Nanobody substitutions at the surface of a Chloroflexota cation transporter

The target was a cation transporter from a Chloroflexota bacterium, possibly a single domain of it.

Target sequence: MSSTKSNAVPITFKVMGMSCIDCTPLITDYLSAQPGVLEAAADYEGGKVKVTYQPERTSPEDLARAIIASGTSTDWKHEFNPILEPAS

Starting nanobody: QVQLQESGGGSVQPGGSLTLSCAASGYTDSPPTSGWFRQAPGKENEGVAAINIIFGNPTYADSVKGRFTISRDNAKDTVYLRMNSLKPEDTAIYYCASLFMYYSSGDAYSYWGQGTQVTVSS

In silico complex, binder last:
């Protein structure tokens, strides 16, 4: 399902624990598979994960939990610690 | 209303030590994630250390591993950053931040402190 309506909300997390370049696809692939996630992108250099989501299908809490869970989805444990970026 | 207040910043010589504190007030729930970030002149805000109540093990930026230690005292709602073997490149404004999640509503909010200056120079 594709949505380009005003229901699409961007959110950005600062994520500690992305200690290697391979961490970024781990996070973004996991997020992209979650309900209501339209786009997920990671900036390894900036330590950021940007998500565009549908608020009727998911929430900032679910997204934060998904980032954390993505680190335990493989044989090699990665401890990701998301914090929302400041509003300014 | 949640407020985060950093303290413990200052000027030190290279090789010195400082301990930063981040006291939280205005809430009764423990945040799932707390962390320290820093912004040096001309650079983007970067993560330094984080602690997560789900995993329990701290995470560090490569540049500070072995020198910095994050810890948390839930009884005081305070997060600490112990900084040893400080280098000039550690000079920055240090911010604490905490993510709060509200399970029943699905909301999440992060609060950031106002920052405390750490200067390392000879």
């Amino acid at each position: 399902m594709s949505s380009t309506k005003s229901n699409a909300v961007p959110i950005t997390f600062k994520v500690m624990g992305m200690s290697c370049i391979d961490c970024t696809p781990l996070i973004t692939d996991y997020l992209s598979a979650q309900p209501g996630v339209l786009e997920a992108a990671a900036d390894y250099e900036g330590g950021k994960v940007k998500v565009t989501y549908q608020p009727e299908r998911t929430s900032p809490e679910d997204l934060a939990r998904a980032i954390i869970a993505s680190g335990t989805s493989t044989d090699w444990k990665h401890e990701f610690n998301p914090i929302l970026e400041p509003a300014s | 209303q949640v407020q985060l207040q950093e303290s413990g910043g200052g000027s030190v010589q290279p090789g010195g030590s400082l301990t930063l504190s981040c006291a939280a007030s205005g809430y009764t729930d423990s945040p799932p994630t707390s962390g320290w970030f820093r912004q040096a002149p001309g650079k983007e805000n970067e993560g330094v250390a984080a602690i997560n109540i789900i995993f329990g093990n701290p995470t560090y930026a490569d540049s500070v591993k072995g020198r910095f230690t994050i810890s948390r005292d839930n009884a005081k709602d305070t997060v600490y950053l112990r900084m040893n073997s400080l280098k000039p490149e550690d000079t920055a404004i240090y911010y604490c931040a905490s993510l709060f999640m509200y399970y029943s509503s699905g909301d999440a909010y992060s609060y950031w402190g106002q920052g405390t200056q750490v200067t390392v120079s000879s």

The site comprised a helical stretch of the target (Pro60 to Ile68), strand residues (Lys14, Met16 and Asn81 to Leu84) and nearby loops bearing Ser59 and Glu79. All structures, and every verdict on binding, came from computation rather than measurement. Numbering is sequential along each chain, not by an antibody scheme. Each mutant was built from and compared with the reference, the best design so far. Initially this was the starting nanobody, which could not be placed reliably on the target.

Mutant 1. Changing threonine 59 to aspartate (CDR2), with leucine 99 to valine and tyrosine 103 to histidine (CDR3), lowered computed binding. Neither design docked convincingly, so contacts offered no explanation.

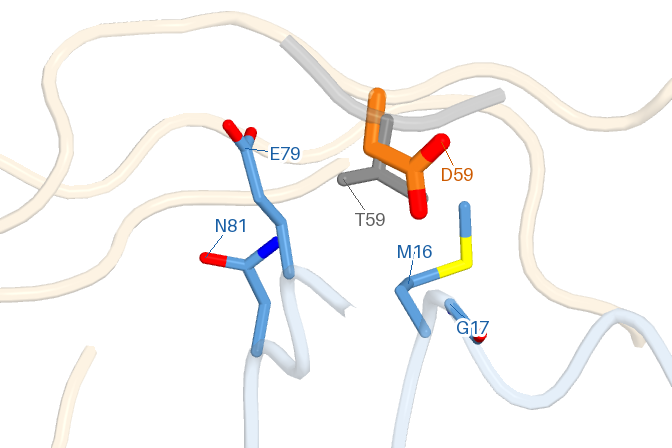
Threonine 59 to aspartate near target Met16, Gly17, Glu79 and Asn81, with the old side chain gray, the new one orange and target residues blue. Throughout, dashed lines are the polar contacts of just the one model drawn; the discussion ignores those that don't recur across predictions.

Mutant 2. With glycine 106 to aspartate and serine 110 to threonine, both in CDR3, the nanobody was predicted to bind more weakly. Again there was no dependable pose to interpret.

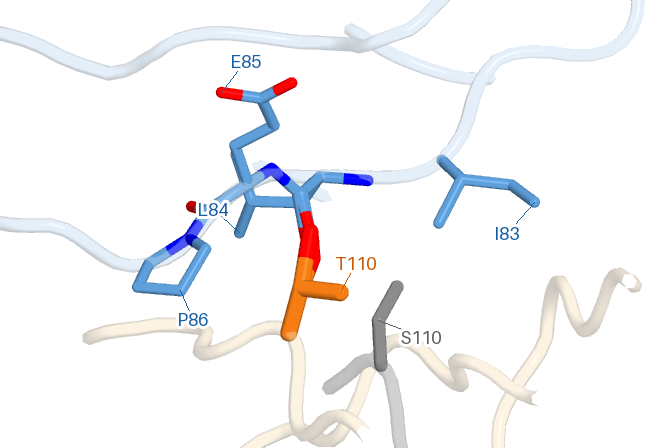
Serine 110 to threonine beside target Ile83 to Pro86.

Mutant 3. Serine 98 to aspartate and glycine 106 to lysine, both in CDR3, strengthened the modelled interaction, and this mutant became the reference. A defined pose emerged: Lys106 formed a salt bridge with target Asp62 and a backbone hydrogen bond to target Ser59, while Asp98 only grazed target Ile83. A positive charge plausibly suited this acidic patch, although the substitutions were not tested separately.

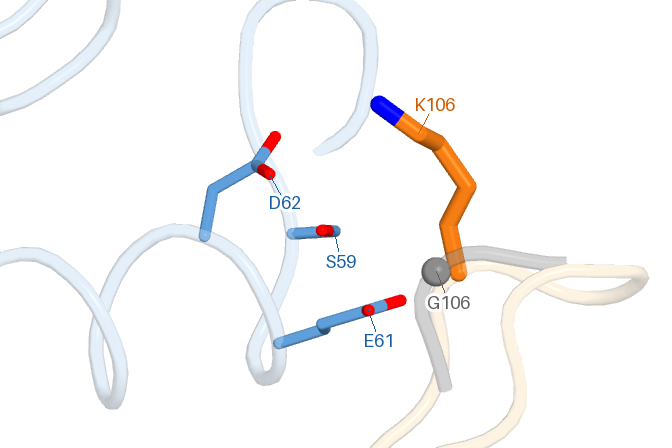
Glycine 106 to lysine with target Ser59, Glu61 and Asp62.

Mutant 4. Alanine 50 to arginine, threonine 59 to isoleucine, aspartate 98 to asparagine and alanine 108 to isoleucine together cut computed binding sharply. No reliable pose remained. In the reference, Ala50 lay against target Met16 and Asn81, Thr59 hydrogen-bonded to that asparagine, and Ala108 rested on target Pro60. Arginine may have crowded the interface, and isoleucine could not supply the hydroxyl of Thr59.

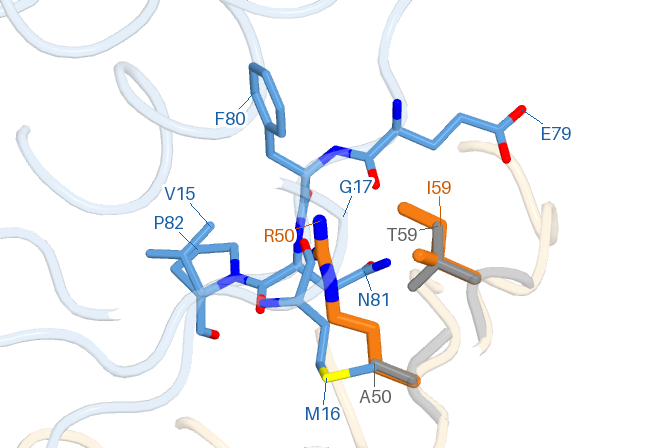
Alanine 50 to arginine and threonine 59 to isoleucine, overlaid on the reference pose near target Met16, Gly17, Glu79 and Asn81.

Mutant 5. Combining phenylalanine 55 to serine, alanine 97 to serine and tyrosine 103 to tryptophan made binding less likely, by the model. The pose became uncertain. Phe55 in CDR2 had covered target Ile68, Thr72 and Glu79, which serine was probably too small to do. Changes to the contacts of Tyr103 with target Glu61, or Ala97 with target Ile83, may also have mattered.

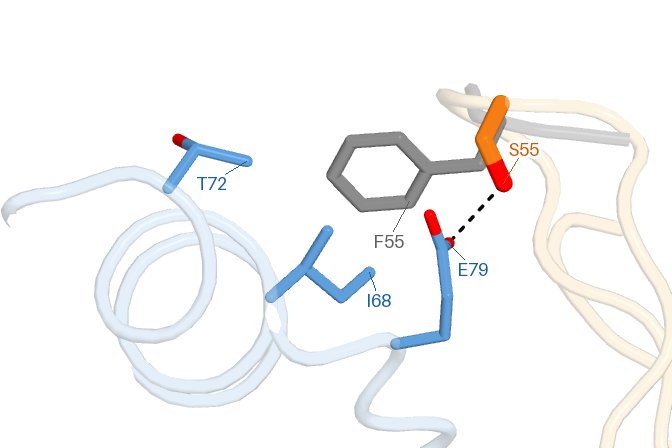
Phenylalanine 55 to serine near target Ile68, Thr72 and Glu79.

Mutant 6. The modelled interaction became much weaker with tyrosine 103 to valine and serine 110 to arginine. This mutant also lacked a clear pose. Ser110 had hydrogen-bonded to the backbone of target Leu84, a short-range contact that arginine might not reproduce, and valine offered less reach toward target Glu61.

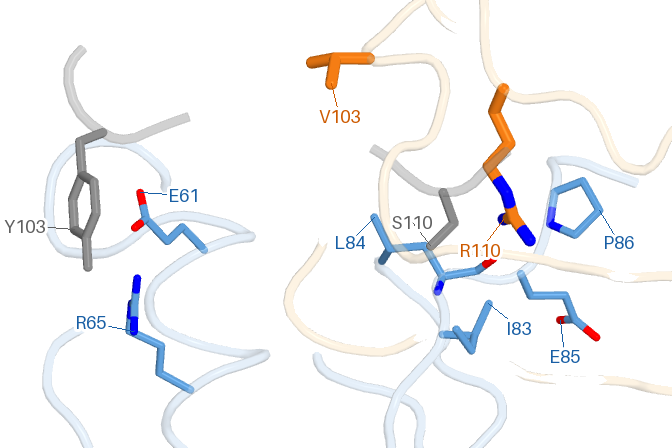
Serine 110 to arginine and tyrosine 103 to valine, overlaid on the reference pose near target Glu61, Arg65 and Leu84.

Mutant 7. For threonine 33 to histidine (CDR1) with alanine 108 to isoleucine, computed binding fell steeply. The model no longer settled on a pose. Thr33 had fitted against target Asn81 and Ile83, and Ala108 against target Pro60, so added bulk at either position was a possible cause.

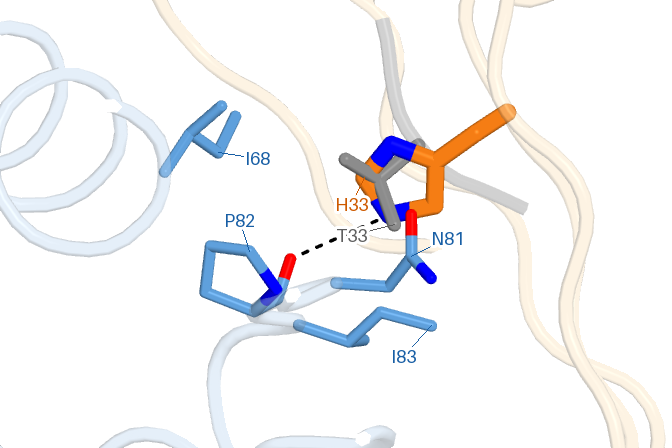
Threonine 33 to histidine beside target Ile68 and Asn81 to Ile83.

Mutant 8. A design with threonine 33 to valine, methionine 101 to leucine, tyrosine 103 to arginine and aspartate 107 to serine was predicted to bind more tightly and became the reference. Val33, shaped like threonine but nonpolar, still met target Asn81 and Ile83, and nanobody Leu99 now reached that isoleucine too. Leu101 retained methionine's contacts with target Glu61, Ala64 and Arg65. Ser107 removed a negative charge near target Glu61, perhaps easing repulsion. Arg103 sat close to the like-charged target Arg65, so not every substitution necessarily helped.

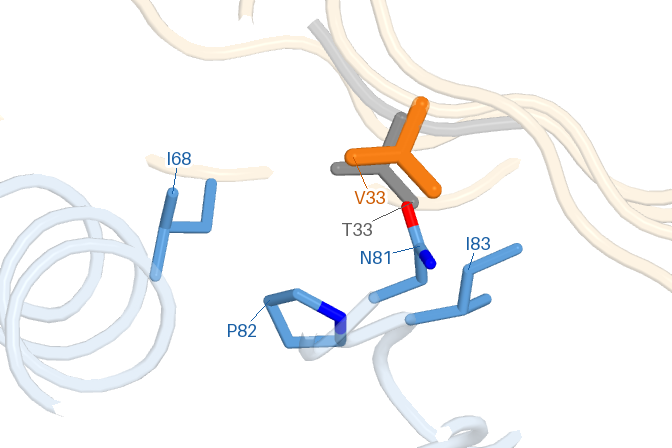
Threonine 33 to valine beside target Ile68 and Asn81 to Ile83.

Mutant 9. Proline 32 to glutamate, asparagine 52 to arginine and serine 105 to threonine raised computed binding, and all were carried forward. Glu32 in CDR1 bridged to target Arg65, where proline had made no lasting contact. Arg52 in CDR2 kept a hydrogen bond to target Asn81 and added a salt bridge with target Glu79. Position 105 stayed out of contact. The charge pairing apparently outweighed the loss of nanobody Ile54 and Phe55 from target Ile68.

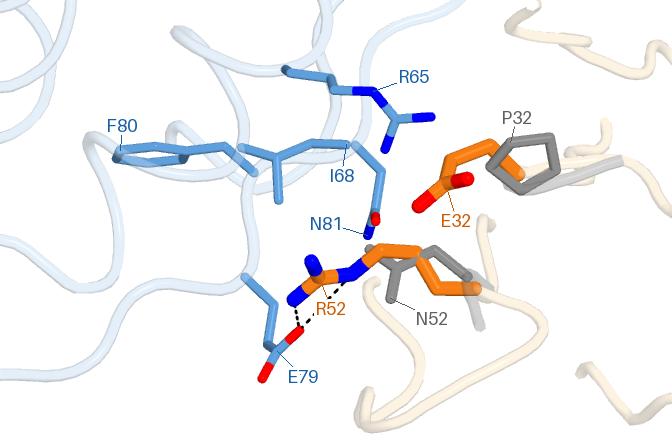
Asparagine 52 to arginine and proline 32 to glutamate with target Arg65, Glu79 and Asn81.

Mutant 10. Phenylalanine 55 to valine with alanine 97 to threonine left predicted binding essentially unchanged, and the reference was kept. Position 55 no longer held a steady contact, and Thr97 met target Ile83 as alanine had. Arg52 lost its hydrogen bond to target Asn81, and Leu99 its contact with target Ile83, at no evident net cost.

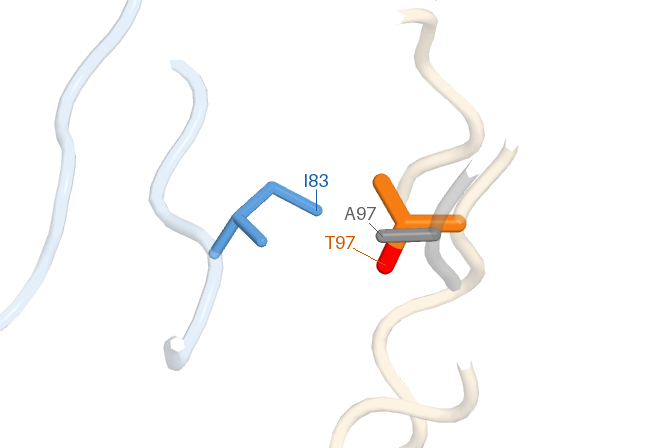
Alanine 97 to threonine next to target Ile83.

Mutant 11. Threonine 59 to leucine and alanine 97 to proline weakened the modelled interaction. Pro97 still touched target Ile83, but Leu59 lost threonine's hydrogen bond to target Asn81 and its contact with target Gly17. The salt bridge from Arg52 to target Glu79 also disappeared. A new backbone hydrogen bond between nanobody Asn57 and that glutamate apparently did not compensate.

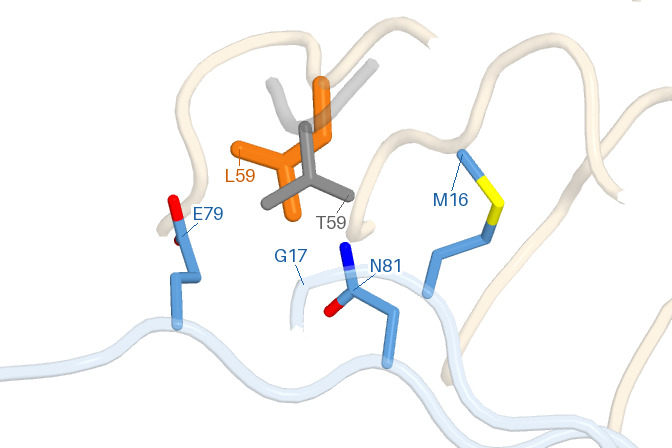
Threonine 59 to leucine near target Met16, Gly17, Glu79 and Asn81.

Mutant 12. With alanine 50 to leucine and alanine 108 to arginine, the nanobody was far less likely to bind, by the model. It could not be positioned reliably. The alanines had sat directly against the target, Ala50 on Met16 and Asn81 and Ala108 on Pro60, suggesting that one or both replacements were too large.

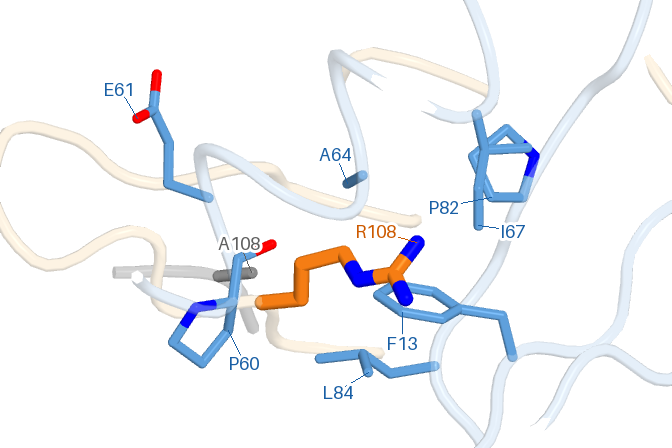
Alanine 108 to arginine, overlaid on the reference pose near target Phe13, Pro60, Glu61 and Leu84.

Mutant 13. Computed binding went up with arginine 52 to lysine and tyrosine 109 to glutamate, giving a new reference. Lys52 preserved the salt bridge to target Glu79 and the hydrogen bond to target Asn81. It also lay along target Ile68 and Asn81 and hydrogen-bonded to the backbone of target Phe80, suggesting that the slimmer cation fitted better. Glu109 gave up a marginal contact with target Leu84, and its contribution was unclear.

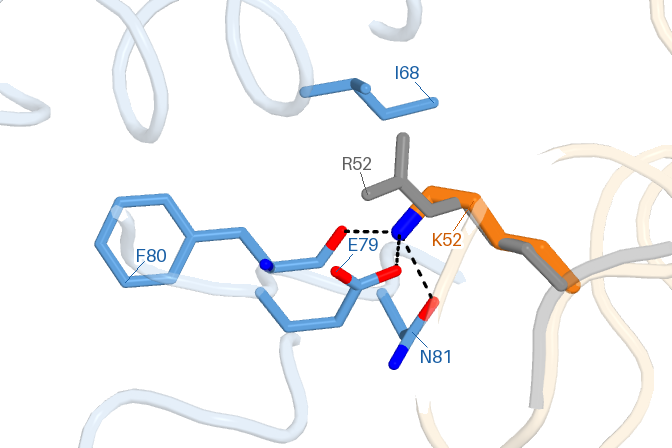
Arginine 52 to lysine among target Ile68, Glu79, Phe80 and Asn81.

Mutant 14. Valine 33 to tyrosine and lysine 106 to serine gave a design predicted to bind much more weakly. Tyr33 took over the contacts of Lys52 with target Ile68 and the Phe80 backbone, and Glu32 lost its salt bridge to target Arg65. As with histidine, a ring at position 33 may have been too bulky. Ser106 kept the backbone hydrogen bond to target Ser59 but lacked lysine's packing and charge.

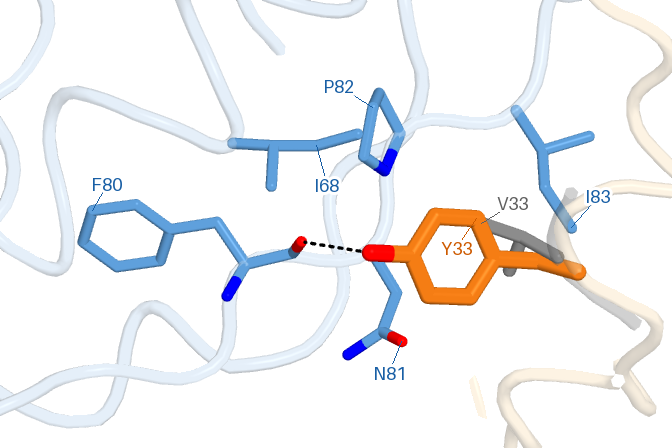
Valine 33 to tyrosine among target Ile68 and Phe80 to Ile83.

Mutant 15. Glutamate 32 to phenylalanine, arginine 103 to glutamate and alanine 108 to isoleucine reduced computed binding. Phe32 traded the salt bridge with target Arg65 for contact with target Ile68, and Glu103 only brushed the like-charged target Glu61. Ile108 was accommodated this time, touching target Phe13, Pro60, Glu61 and Leu84, and Lys106 gained a salt bridge to that glutamate. These gains seemingly did not offset the losses, which included the contact of Leu101 with target Ala64.

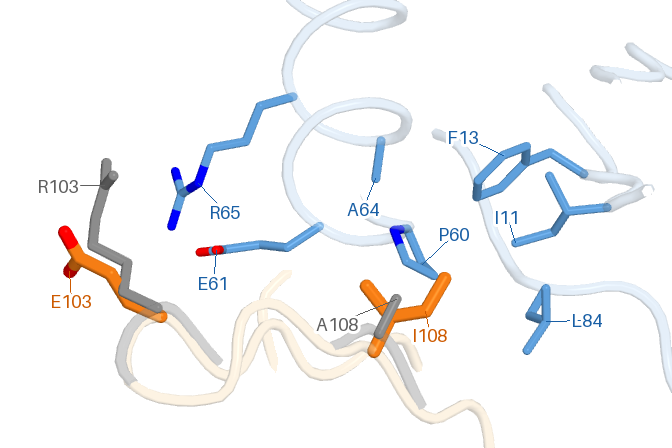
Alanine 108 to isoleucine and arginine 103 to glutamate near target Phe13, Pro60, Glu61, Arg65 and Leu84.

Mutant 16. Serine 34 to glycine, phenylalanine 55 to serine, leucine 101 to isoleucine and alanine 108 to proline made the modelled interaction far weaker. Positions 34 and 55 lost only faint contacts, and Pro108 gained target Glu61 and Leu84. However, Ile101 no longer reached target Ala64, Glu32 separated from target Arg65, and Thr59 stopped packing against target Gly17 and Glu79. This suggested a shifted interface that new hydrogen bonds from Asn57 and Lys106 did not rescue.

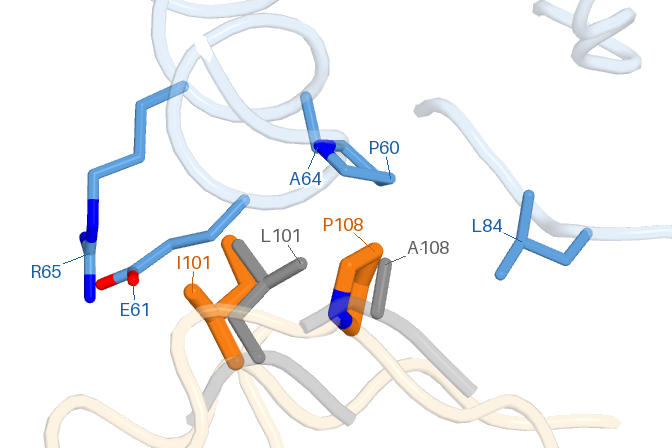
Leucine 101 to isoleucine and alanine 108 to proline near target Pro60, Glu61, Ala64, Arg65 and Leu84.

Mutant 13 was the best design overall, combining the substitutions of mutants 3, 8, 9 and 13. It was predicted to bind far more tightly than the starting nanobody, with moderate confidence in its interface.

Final nanobody: QVQLQESGGGSVQPGGSLTLSCAASGYTDSPEVSGWFRQAPGKENEGVAAIKIIFGNPTYADSVKGRFTISRDNAKDTVYLRMNSLKPEDTAIYYCADLFLYRSTKSAESYWGQGTQVTVSS

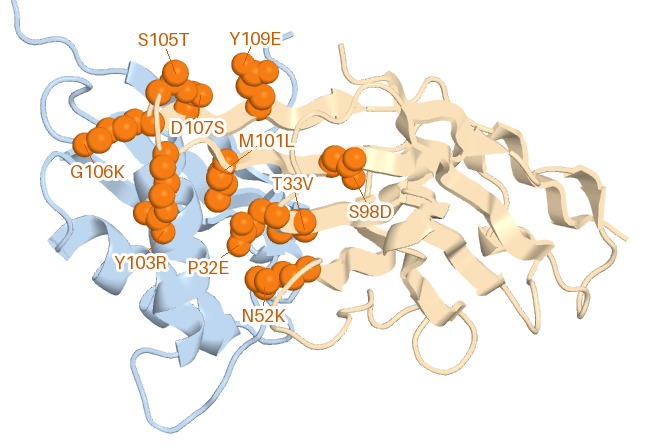
The final complex, with the target pale blue, the nanobody pale orange and side chains differing from the start as orange spheres.

Because substitutions were always made in groups, preferences at individual positions are inferences. The predictions favored complementary charges: glutamate at nanobody position 32 for target Arg65, lysine at 52 for target Glu79, and lysine at 106 near the acidic start of the target helix, although its salt bridge there did not persist. They also favored small hydroxyl side chains, Thr59 for target Asn81 and Ser110 for the target Leu84 backbone. Target Ile83 was covered by nanobody Val33, Ala97 and Leu99 with framework Phe37 and Trp112, while Leu101 lay along the target helix and alanines at 50 and 108 allowed close approach. The predictions argued against rings at 33, bulk at 50, loss of the hydroxyl at 59 and loss of the salt bridge from 32. Larger residues at 108 appeared only in designs with weaker computed binding, even when they added contacts.